# Reading substitutions in a minibinder against L-fucose mutarotase

The target is L-fucose mutarotase from Sphaerochaeta.

Target sequence: MLIGISPYIGPELLEALDRMGHGDEIVLVDAFYPGDTRSSRCIRADGITVEDLLDGIFRLMNPDDYVKDPVVMMQPSVGDSADPNVERSFQAVLDKYWPETPKIQKIERDAFYDRAKRAYAVVVSGSIVKYGCIIIRKGVLPH

Starting minibinder sequence: PRRLLEELDERYRLSREEAERYRRILRENGLEDEFAAIFRNRKGGGSTRVMQLYRQLPPEKREAFLRLVLYELDEDDEDDRRIRNRALRLLEL

Backbone model:
């Protein structure tokens, strides 16, 4: 356990966050996401919620301030819906650390998966919440 | 939290005369239109536009710019709040 690092951030996730460059993305997904072999870096965070992962991650990196969509979620499919408390809880965690970041934008399902395929790593959480997936683009602190 | 933000706003608050002086500086540097674009609040891009303009300014003009951003806000919606938080974070660096 390291001082200043959330207990929810395991060694694999910590390494990934450190190795990511400006503009690289990390994806947090629910427990049902197929974190198959097609993801080059799949990190398991069993028993940890997306909200707890976000709380730990946002202590360690800011969202990219060069773009207006550094944090995105998936728009529910036509004819489906998501619990609005999911988005609100993710937004609340973001706003706790980086309230200046543009509001989380929702993007079309296929666009979300296309960005997720290009991400540096995918973190499979212990969450069972439908549409509880989020992509974060890593920033660099202003100087 | 609201009390902290009010204290920071008070610390950096401009008078009308100061704001007019800083607007003139932006105009003289050809940045008045880009500054106005911060507040047009289309697609939630104001916070990003603050960063874009901040990076273009010489360091000695950045505090004045950020204080002018705070002066121009009317805080009517979430995008204004994000712009305010952007300016305050940069001022506290």
């Amino acid at each position: 356990m390291l001082i200043g690092i959330s207990p929810y951030i395991g060694p694999e996730l910590l390494e990934a966050l450190d190795r990511m460059g400006h503009g690289d993305e990390i994806v947090l997904v629910d427990a049902f996401y197929p974190g198959d072999t097609r993801s080059s870096r799949c990190i398991r965070a069993d028993g940890i919620t997306v909200e707890d992962l976000l709380d730990g991650i946002f202590r360690l990196m800011n969202p990219d301030d060069y773009v207006k969509d550094p944090v995105v979620m998936m728009q529910p499919s036509v004819g489906d819906s998501a619990d609005p408390n999911v988005e609100r809880s993710f937004q609340a965690v973001l706003d706790k650390y980086w309230p200046e970041t543009p509001k989380i934008q929702k993007i079309e399902r296929d666009a979300f998966y296309d960005r997720a395929k290009r991400a540096y790593a995918v973190v499979v959480s212990g969450s069972i919440v439908k549409y509880g997936c989020i992509i974060i683009r890593k920033g660099v602190l202003p100087h | 939290p609201r009390r902290l933000l009010e204290e920071l706003d008070e610390r950096y608050r401009l008078s009308r005369e100061e704001a007019e002086r800083y607007r003139r500086i932006l105009r003289e540097n050809g940045l008045e239109d880009e500054f106005a674009a911060i507040f047009r609040n289309r697609k939630g891009g104001g916070s990003t536009r603050v960063m874009q303009l901040y990076r273009q300014l010489p360091p000695e003009k950045r505090e004045a710019f950020l204080r002018l951003v705070l002066y121009e806000l009317d805080e009517d919606d979430e995008d204004d709040r994000r712009i305010r938080n952007r300016a305050l974070r940069l001022l506290e660096l």

All structures and binding changes here were computed rather than measured, and reflect how a structure prediction model judged each variant's interface.

## 1. R49E

In the starting design, R49 sat in the binder's fourth helix and made no steady contact with the target. With glutamate in its place, the modelled interface improved.

E49 formed a salt bridge with the target's K68. Arginine and lysine are both positive, so reversing the charge probably turned a poor neighbor for K68 into a partner. R49E was carried forward, and this variant became the incumbent, the best design so far and the basis for the next comparison.

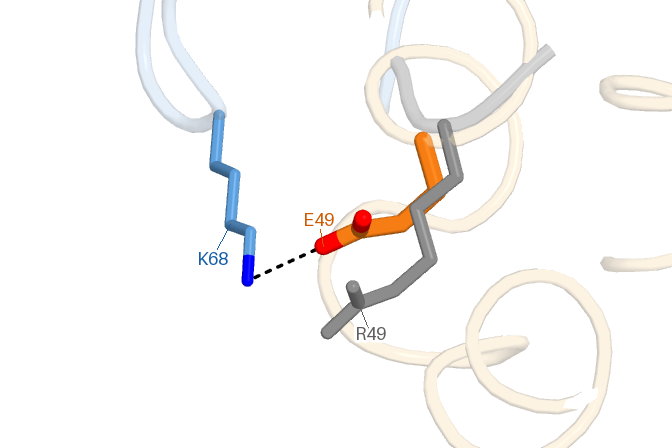
Close-up of R49E and the target's K68, with the old side chain in gray, the new one in orange and the target residue in blue. Each close-up shows one of several predicted models, with close polar atoms joined by dashes; only those that persist from model to model count as bonds in the text.

## 2. D33E

D33, in the binder's third helix, had no lasting contact with the target. Exchanging it for glutamate left the ranking about where it was.

E33 found no partner on the target either. The substitution kept the negative charge and added a single methylene group, which apparently mattered little at a position outside the interface. The incumbent retained D33.

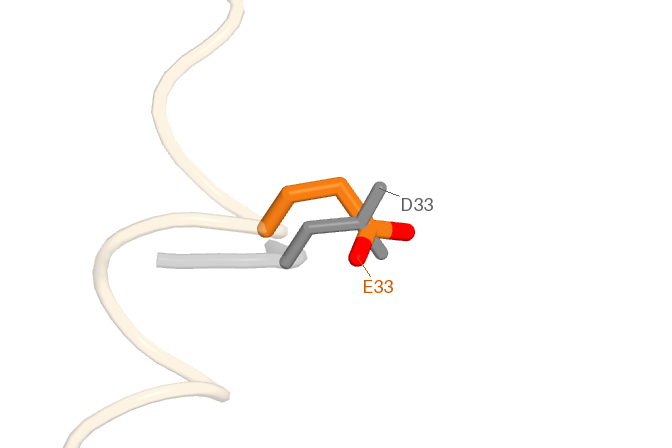
Close-up of D33E, with no target residue near enough to be drawn.

## 3. R86K

From the binder's sixth helix, R86 formed salt bridges with the target's D65 and E100 and also lay against E100. The lysine variant ranked lower than the incumbent and was set aside.

K86 still paired with D65 and rested on E100, but the salt bridge to E100 was gone. Elsewhere, the binder's R55 lost its bridge to D65, while its T48 and M51 gained packing against the target's Y66. Arginine's broad guanidinium group can engage neighboring carboxylates together, and lysine's compact amino group seems to have been less able to do so.

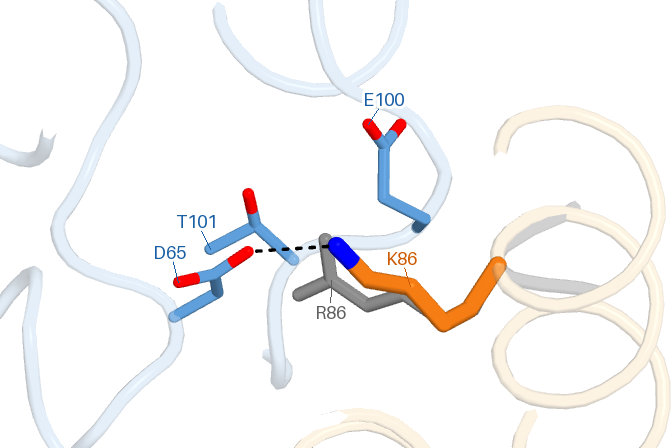
R86K shown with target residues D65, E100 and T101.

## 4. G44E

G44 lay in a binder loop, only grazing the target's K68 and Q105. The predicted effect of placing glutamate there was essentially neutral.

E44 brushed K68 without forming a salt bridge. Putting an acid in the general vicinity of a lysine was evidently not enough, perhaps because the side chain was not oriented to pair with it. The substitution was not kept.

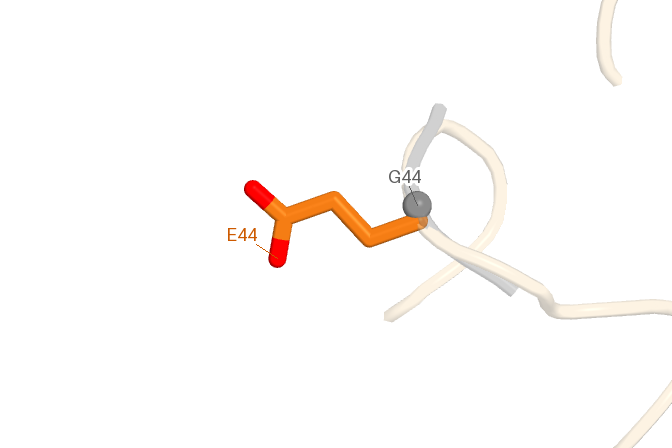
The G44E site, where no target residue lies close enough to appear.

## 5. N85R

N85, in the binder's sixth helix, nestled against the target's P99 and E100. When it was changed to arginine, predicted affinity fell.

R85 packed against the same residues and formed no salt bridge with E100, despite their opposite charges. The binder's R82 even gained a hydrogen bond to the backbone of P99. These contacts do not explain the decline, although a long side chain may be harder to accommodate here. N85 stayed.

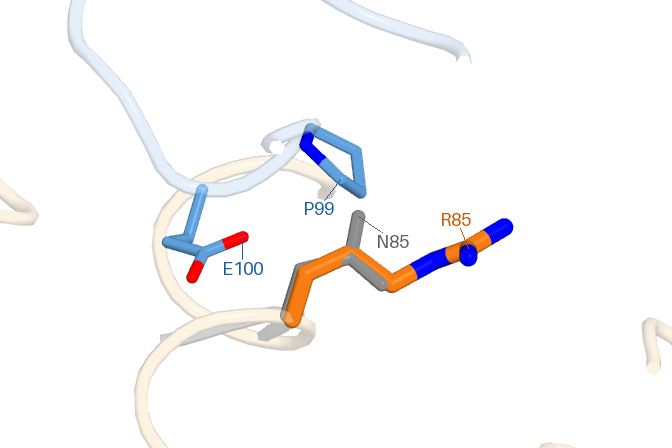
N85R beside P99 and E100 of the target.

## 6. R86H

This variant put histidine in place of the binder's R86, the arginine that bridged the target's D65 and E100. The modelled interface deteriorated sharply.

The binder could not be placed on the target with confidence, so no new contacts could be read. Histidine is shorter than arginine and mostly uncharged at neutral pH, and it probably lacked both the reach and the charge to serve these acids. The incumbent was unchanged.

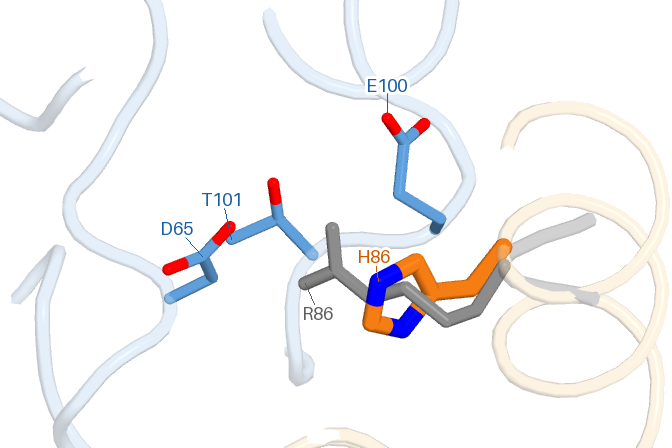
R86H overlaid on the incumbent's pose, with target residues D65, E100 and T101.

## 7. R89V

R89, a turn farther along the binder's sixth helix, donated a hydrogen bond to the backbone of the target's Y97, packed against W98 and E100, and formed a salt bridge with E100. Replacing it with valine was computed to be highly unfavorable, and the variant was dropped.

No reliable arrangement of the complex emerged. Valine's short, nonpolar side chain can supply neither the hydrogen bond nor the charge pair, and their absence is a likely cause.

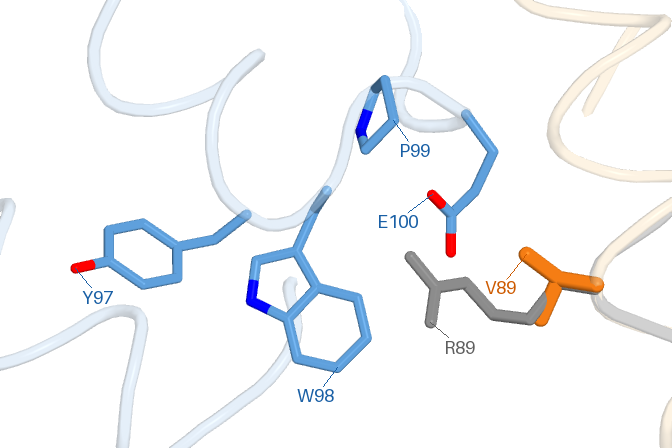
R89V superimposed on the incumbent's pose, beside the target's Y97, W98, P99 and E100.

## 8. R82K

R82, also in the binder's sixth helix, formed a salt bridge with the target's D95, hydrogen-bonded to the backbone of T101, and lay along E100, P102 and K103. With lysine at this position, the design ranked far below the incumbent.

The predicted complex was too uncertain to interpret. Since lysine preserved the positive charge, the result suggests that the site also depended on arginine's flat end group and its ability to donate hydrogen bonds in several directions. R82 was retained.

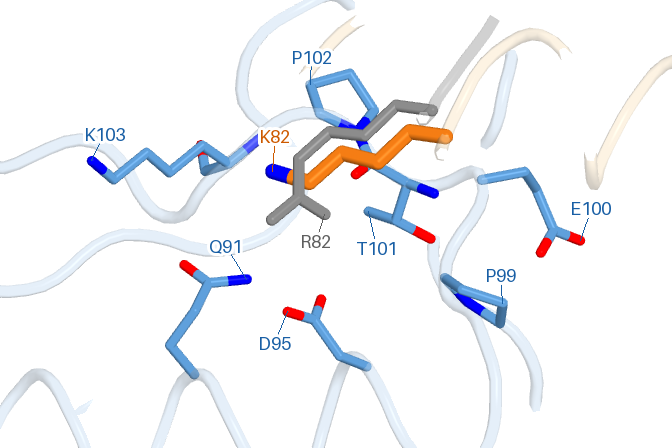
R82K laid onto the incumbent's pose, with target residues Q91, D95 and P99 through K103.

## 9. R86Y

Tyrosine was next to replace the binder's R86, the salt-bridge partner of the target's D65 and E100. The predicted effect was strongly negative, and the incumbent stood.

The model did not settle on a trustworthy binding position. Tyrosine is large and can donate a hydrogen bond, but its rigid, neutral ring is presumably a poor substitute for a flexible cation between carboxylates.

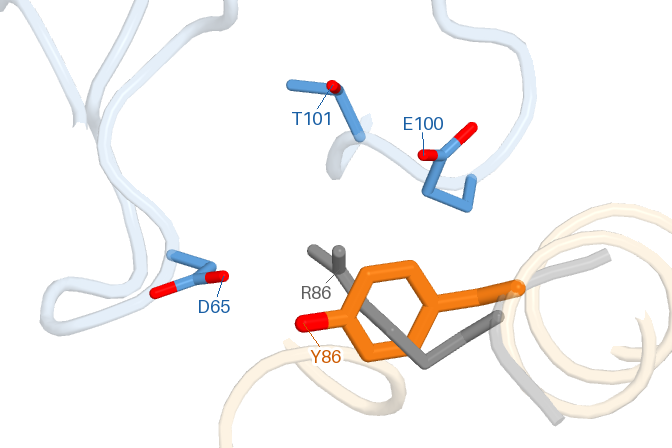
R86Y placed on the incumbent's pose, near the target's D65, E100 and T101.

## 10. Y22N

Y22 belonged to the binder's second helix and had no steady contact with the target. The asparagine variant ranked higher than the incumbent.

N22 made no steady contact either, so the contacts at this position do not account for the gain. Trading a bulky ring for a small amide might have altered how the binder's helices sat together, but that is conjecture. The new incumbent carried R49E+Y22N.

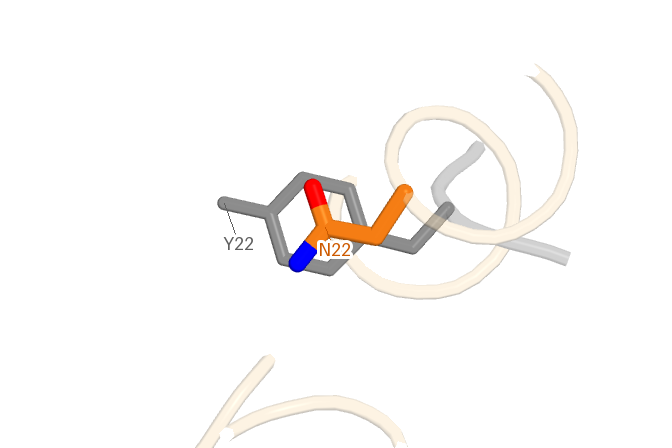
Close-up of Y22N, with no target residue within drawing range.

## 11. R82K

R82K was tested again, now in the design containing N22. Here the binder's R82 paired with the target's D95, hydrogen-bonded to the backbones of P99 and T101, and packed against E100, P102 and K103. Predicted affinity fell steeply with lysine.

As before, there was no dependable model of the complex, and the substitution was discarded. The same result in both backgrounds strengthens the inference that positive charge alone is insufficient at position 82.

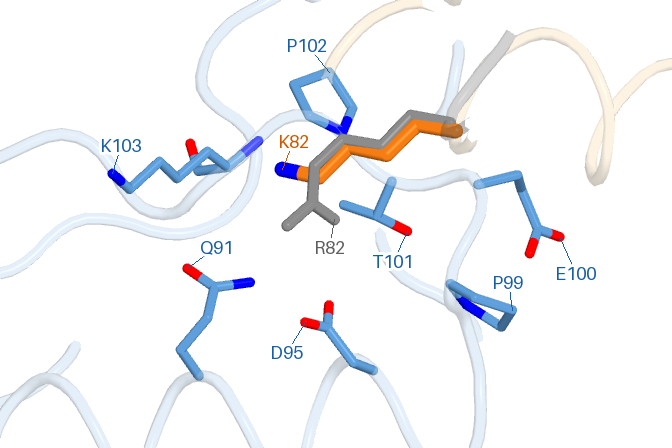
R82K overlaid on the pose of the R49E+Y22N design, with the target's Q91, D95 and P99 through K103.

## 12. R82H

Histidine then took the place of the binder's R82, which linked the target's D95 to the loop running from P99 to K103. This substitution was computed to be very unfavorable and was not adopted.

H82 still touched E100 and P102, but it made neither the salt bridge nor the backbone hydrogen bonds. The binder's R89 also lost its hydrogen bond to the target's Y97, while the binder's L93 gained packing against the target's H143. Taken with the lysine variants, this suggests that the site needs arginine's combination of length, charge and hydrogen-bonding geometry.

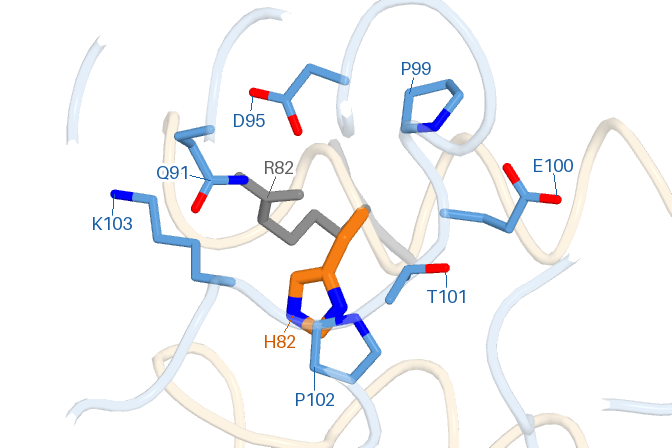
R82H among target residues Q91, D95 and P99 through K103.

## 13. N85D

The binder's N85, resting against the target's P99 and E100, was changed to aspartate, a residue of almost identical shape. The modelled interface deteriorated greatly.

D85 kept the same packing partners. Near the binder's C terminus, L90 lost contact with the target's P142 and L93 gained contact with the target's H143. A negative charge beside E100 plausibly caused repulsion, although charge cannot be the whole story, because the positive arginine had also ranked lower. Of the residues compared here, neutral asparagine fared best, and it remained.

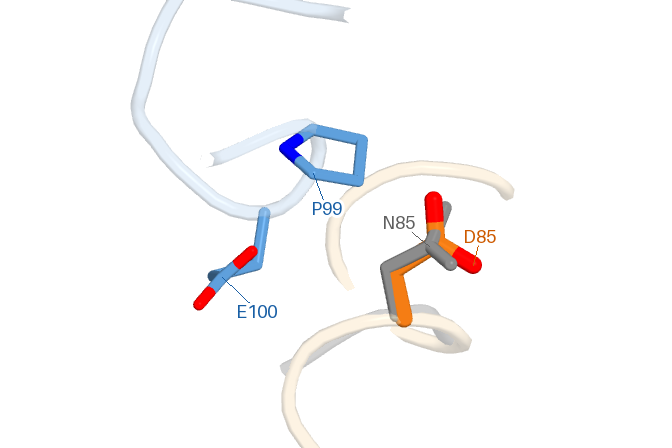
N85D with the target's P99 and E100.

## 14. R89E

This substitution reversed the charge of the binder's R89, which contacted the target's Y97 backbone, W98 and E100. The variant ranked far lower, leaving the incumbent in place.

The prediction gave no credible placement for the binder. Glutamate would face the like charge of E100 and could not donate a hydrogen bond to Y97. The same exchange had been favorable at binder position 49, beside a lysine, which illustrates how much a charge reversal depends on its surroundings.

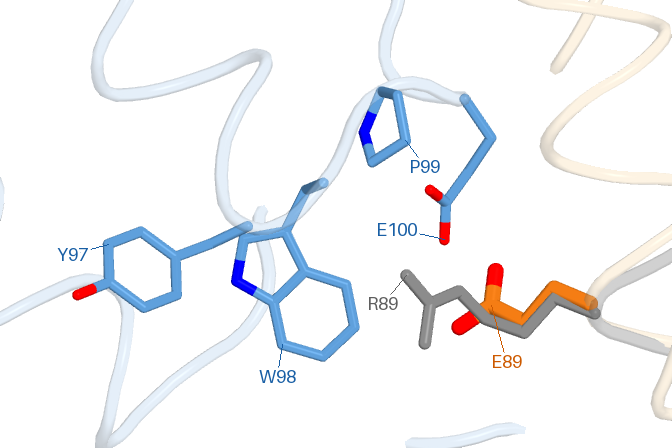
R89E mapped onto the incumbent's pose, with target residues Y97, W98, P99 and E100.

## 15. K43D

K43 sat in the loop before the binder's fourth helix, without a consistent partner on the target. On its replacement by aspartate, predicted affinity rose.

D43 formed a salt bridge with the target's K68. As with R49E, the likely benefit came from exchanging a positive side chain near that lysine for a negative one. Placement appears to matter, since glutamate at the adjacent binder position 44 had formed no bridge and made little difference. The incumbent became R49E+Y22N+K43D.

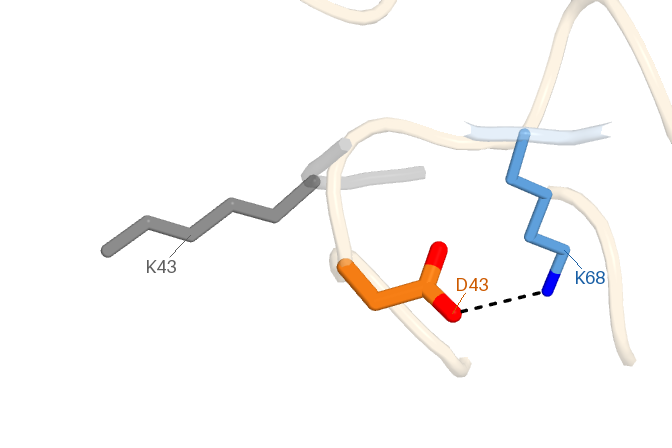
K43D shown with K68 of the target.

## 16. R89I

Isoleucine was substituted for the binder's R89, which in this incumbent still lay against the target's W98, paired with E100 and bonded to the Y97 backbone. The predicted effect was large and negative.

The binder's position on the target was left in doubt. Isoleucine offers more nonpolar surface than valine, but that apparently could not make up for arginine's polar interactions. The variant was not taken further.

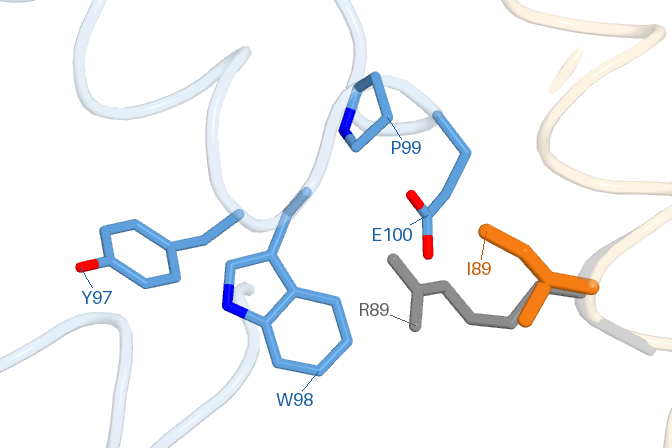
R89I superimposed on the incumbent's pose, alongside the target's Y97, W98, P99 and E100.

## 17. R86S

The binder's R86, spanning the target's D65 and E100, was shortened to serine. Predicted affinity fell a long way, so the arginine was kept.

The modelled complex was too unreliable for contacts to be assigned. Small, neutral serine probably could not engage either acid as arginine had. Among the replacements at this position, the positively charged lysine cost the least, which suggests that charge does much of the work and arginine's shape adds to it.

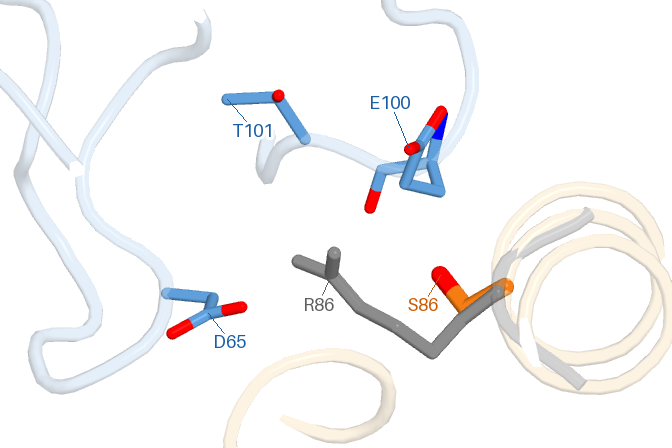
R86S laid over the incumbent's pose, with D65, E100 and T101 of the target.

## 18. R89M

Methionine, which is long and flexible, replaced the binder's R89 at its site against the target's Y97, W98 and E100. The modelled interface deteriorated severely.

M89 retained only the packing against E100. Other binder residues were affected too: D43 lost its salt bridge to the target's K68, R82 its hydrogen bond to the P99 backbone, and R86 its salt bridge to E100. This pattern suggests that the polar tip of R89 helps hold the wider interface in register. The incumbent kept R89.

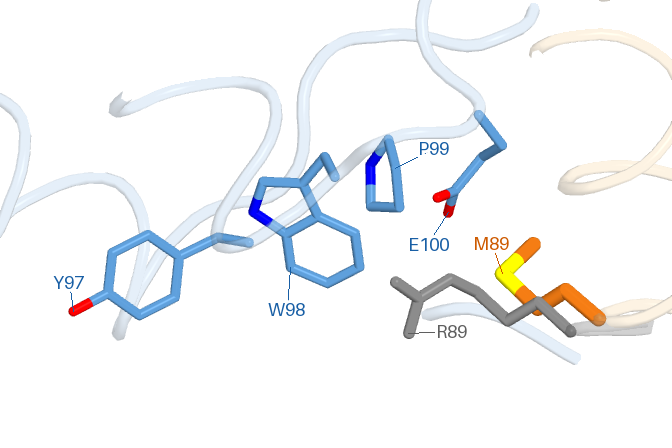
R89M next to target residues Y97, W98, P99 and E100.

## 19. R89L

Leucine, a residue well suited to helices, was tried in place of the binder's R89, the partner of the target's Y97, W98 and E100. It was computed to be strongly unfavorable and was rejected.

L89 touched only E100. The binder's D43 gained a backbone-to-backbone hydrogen bond with the target's K103 but lost its bridge to K68. A hydrogen bond to the target's P99 backbone appeared at the binder's N85 and disappeared at R82. With valine, glutamate, isoleucine, methionine and leucine all ranking far lower, the simplest inference is that position 89 needs a positive, hydrogen-bond-donating side chain.

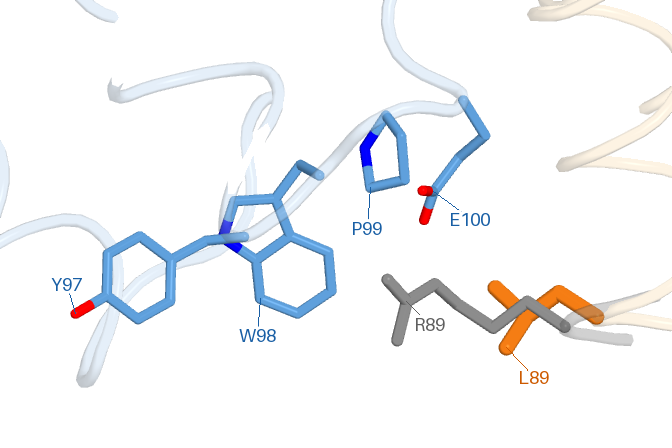
R89L with the target's Y97, W98, P99 and E100.

## The final design and what the predictions favor

The best design overall was R49E+Y22N+K43D. It ranked far higher than the starting minibinder, and its interface was predicted with confidence.

Final sequence: PRRLLEELDERYRLSREEAERNRRILRENGLEDEFAAIFRNRDGGGSTEVMQLYRQLPPEKREAFLRLVLYELDEDDEDDRRIRNRALRLLEL

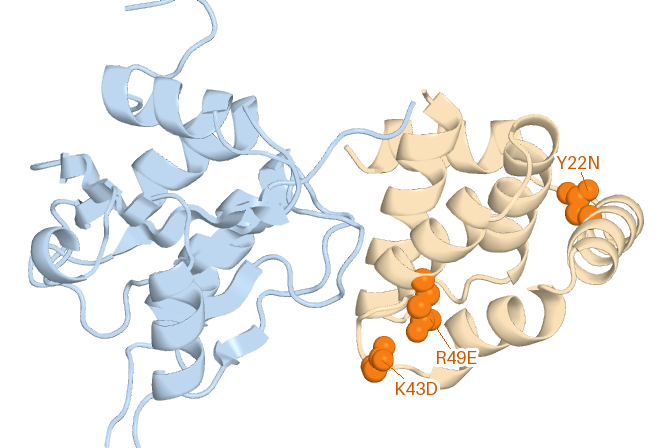
The whole final complex, with the target in pale blue, the binder in pale orange and the substituted side chains N22, D43 and E49 as orange spheres.

Against this target, the predictions favor a binder that presents arginines at positions 82, 86 and 89 along one helical face. R82 pairs with the target's D95 and bonds to the backbones of P99 and T101, R86 bridges D65 and E100, and R89 joins E100 to the Y97 backbone while lying against W98. Every replacement tried at these positions ranked lower, including lysine at 82 and 86. Among these arginines, position 85 favors the small, neutral asparagine over arginine and especially over aspartate.

Around the target's K68, the favored charge is the opposite, with the binder's D43 and E49 both forming salt bridges to it. The binder's N22 is also preferred over tyrosine, for reasons the contacts leave open.

Other binder residues support the modelled interface, though none of them was varied. S47 and T48 hydrogen-bond to the target's backbone at E100 and V67 respectively, R55 engages D65 and Y66, and the nonpolar M51, L90 and L93 gather around P142.

The predictions argue against shortening or neutralizing the central arginines, exchanging their polar ends for hydrophobic bulk, placing an acid beside the target's E100, or leaving positive side chains at binder positions 43 and 49 near K68.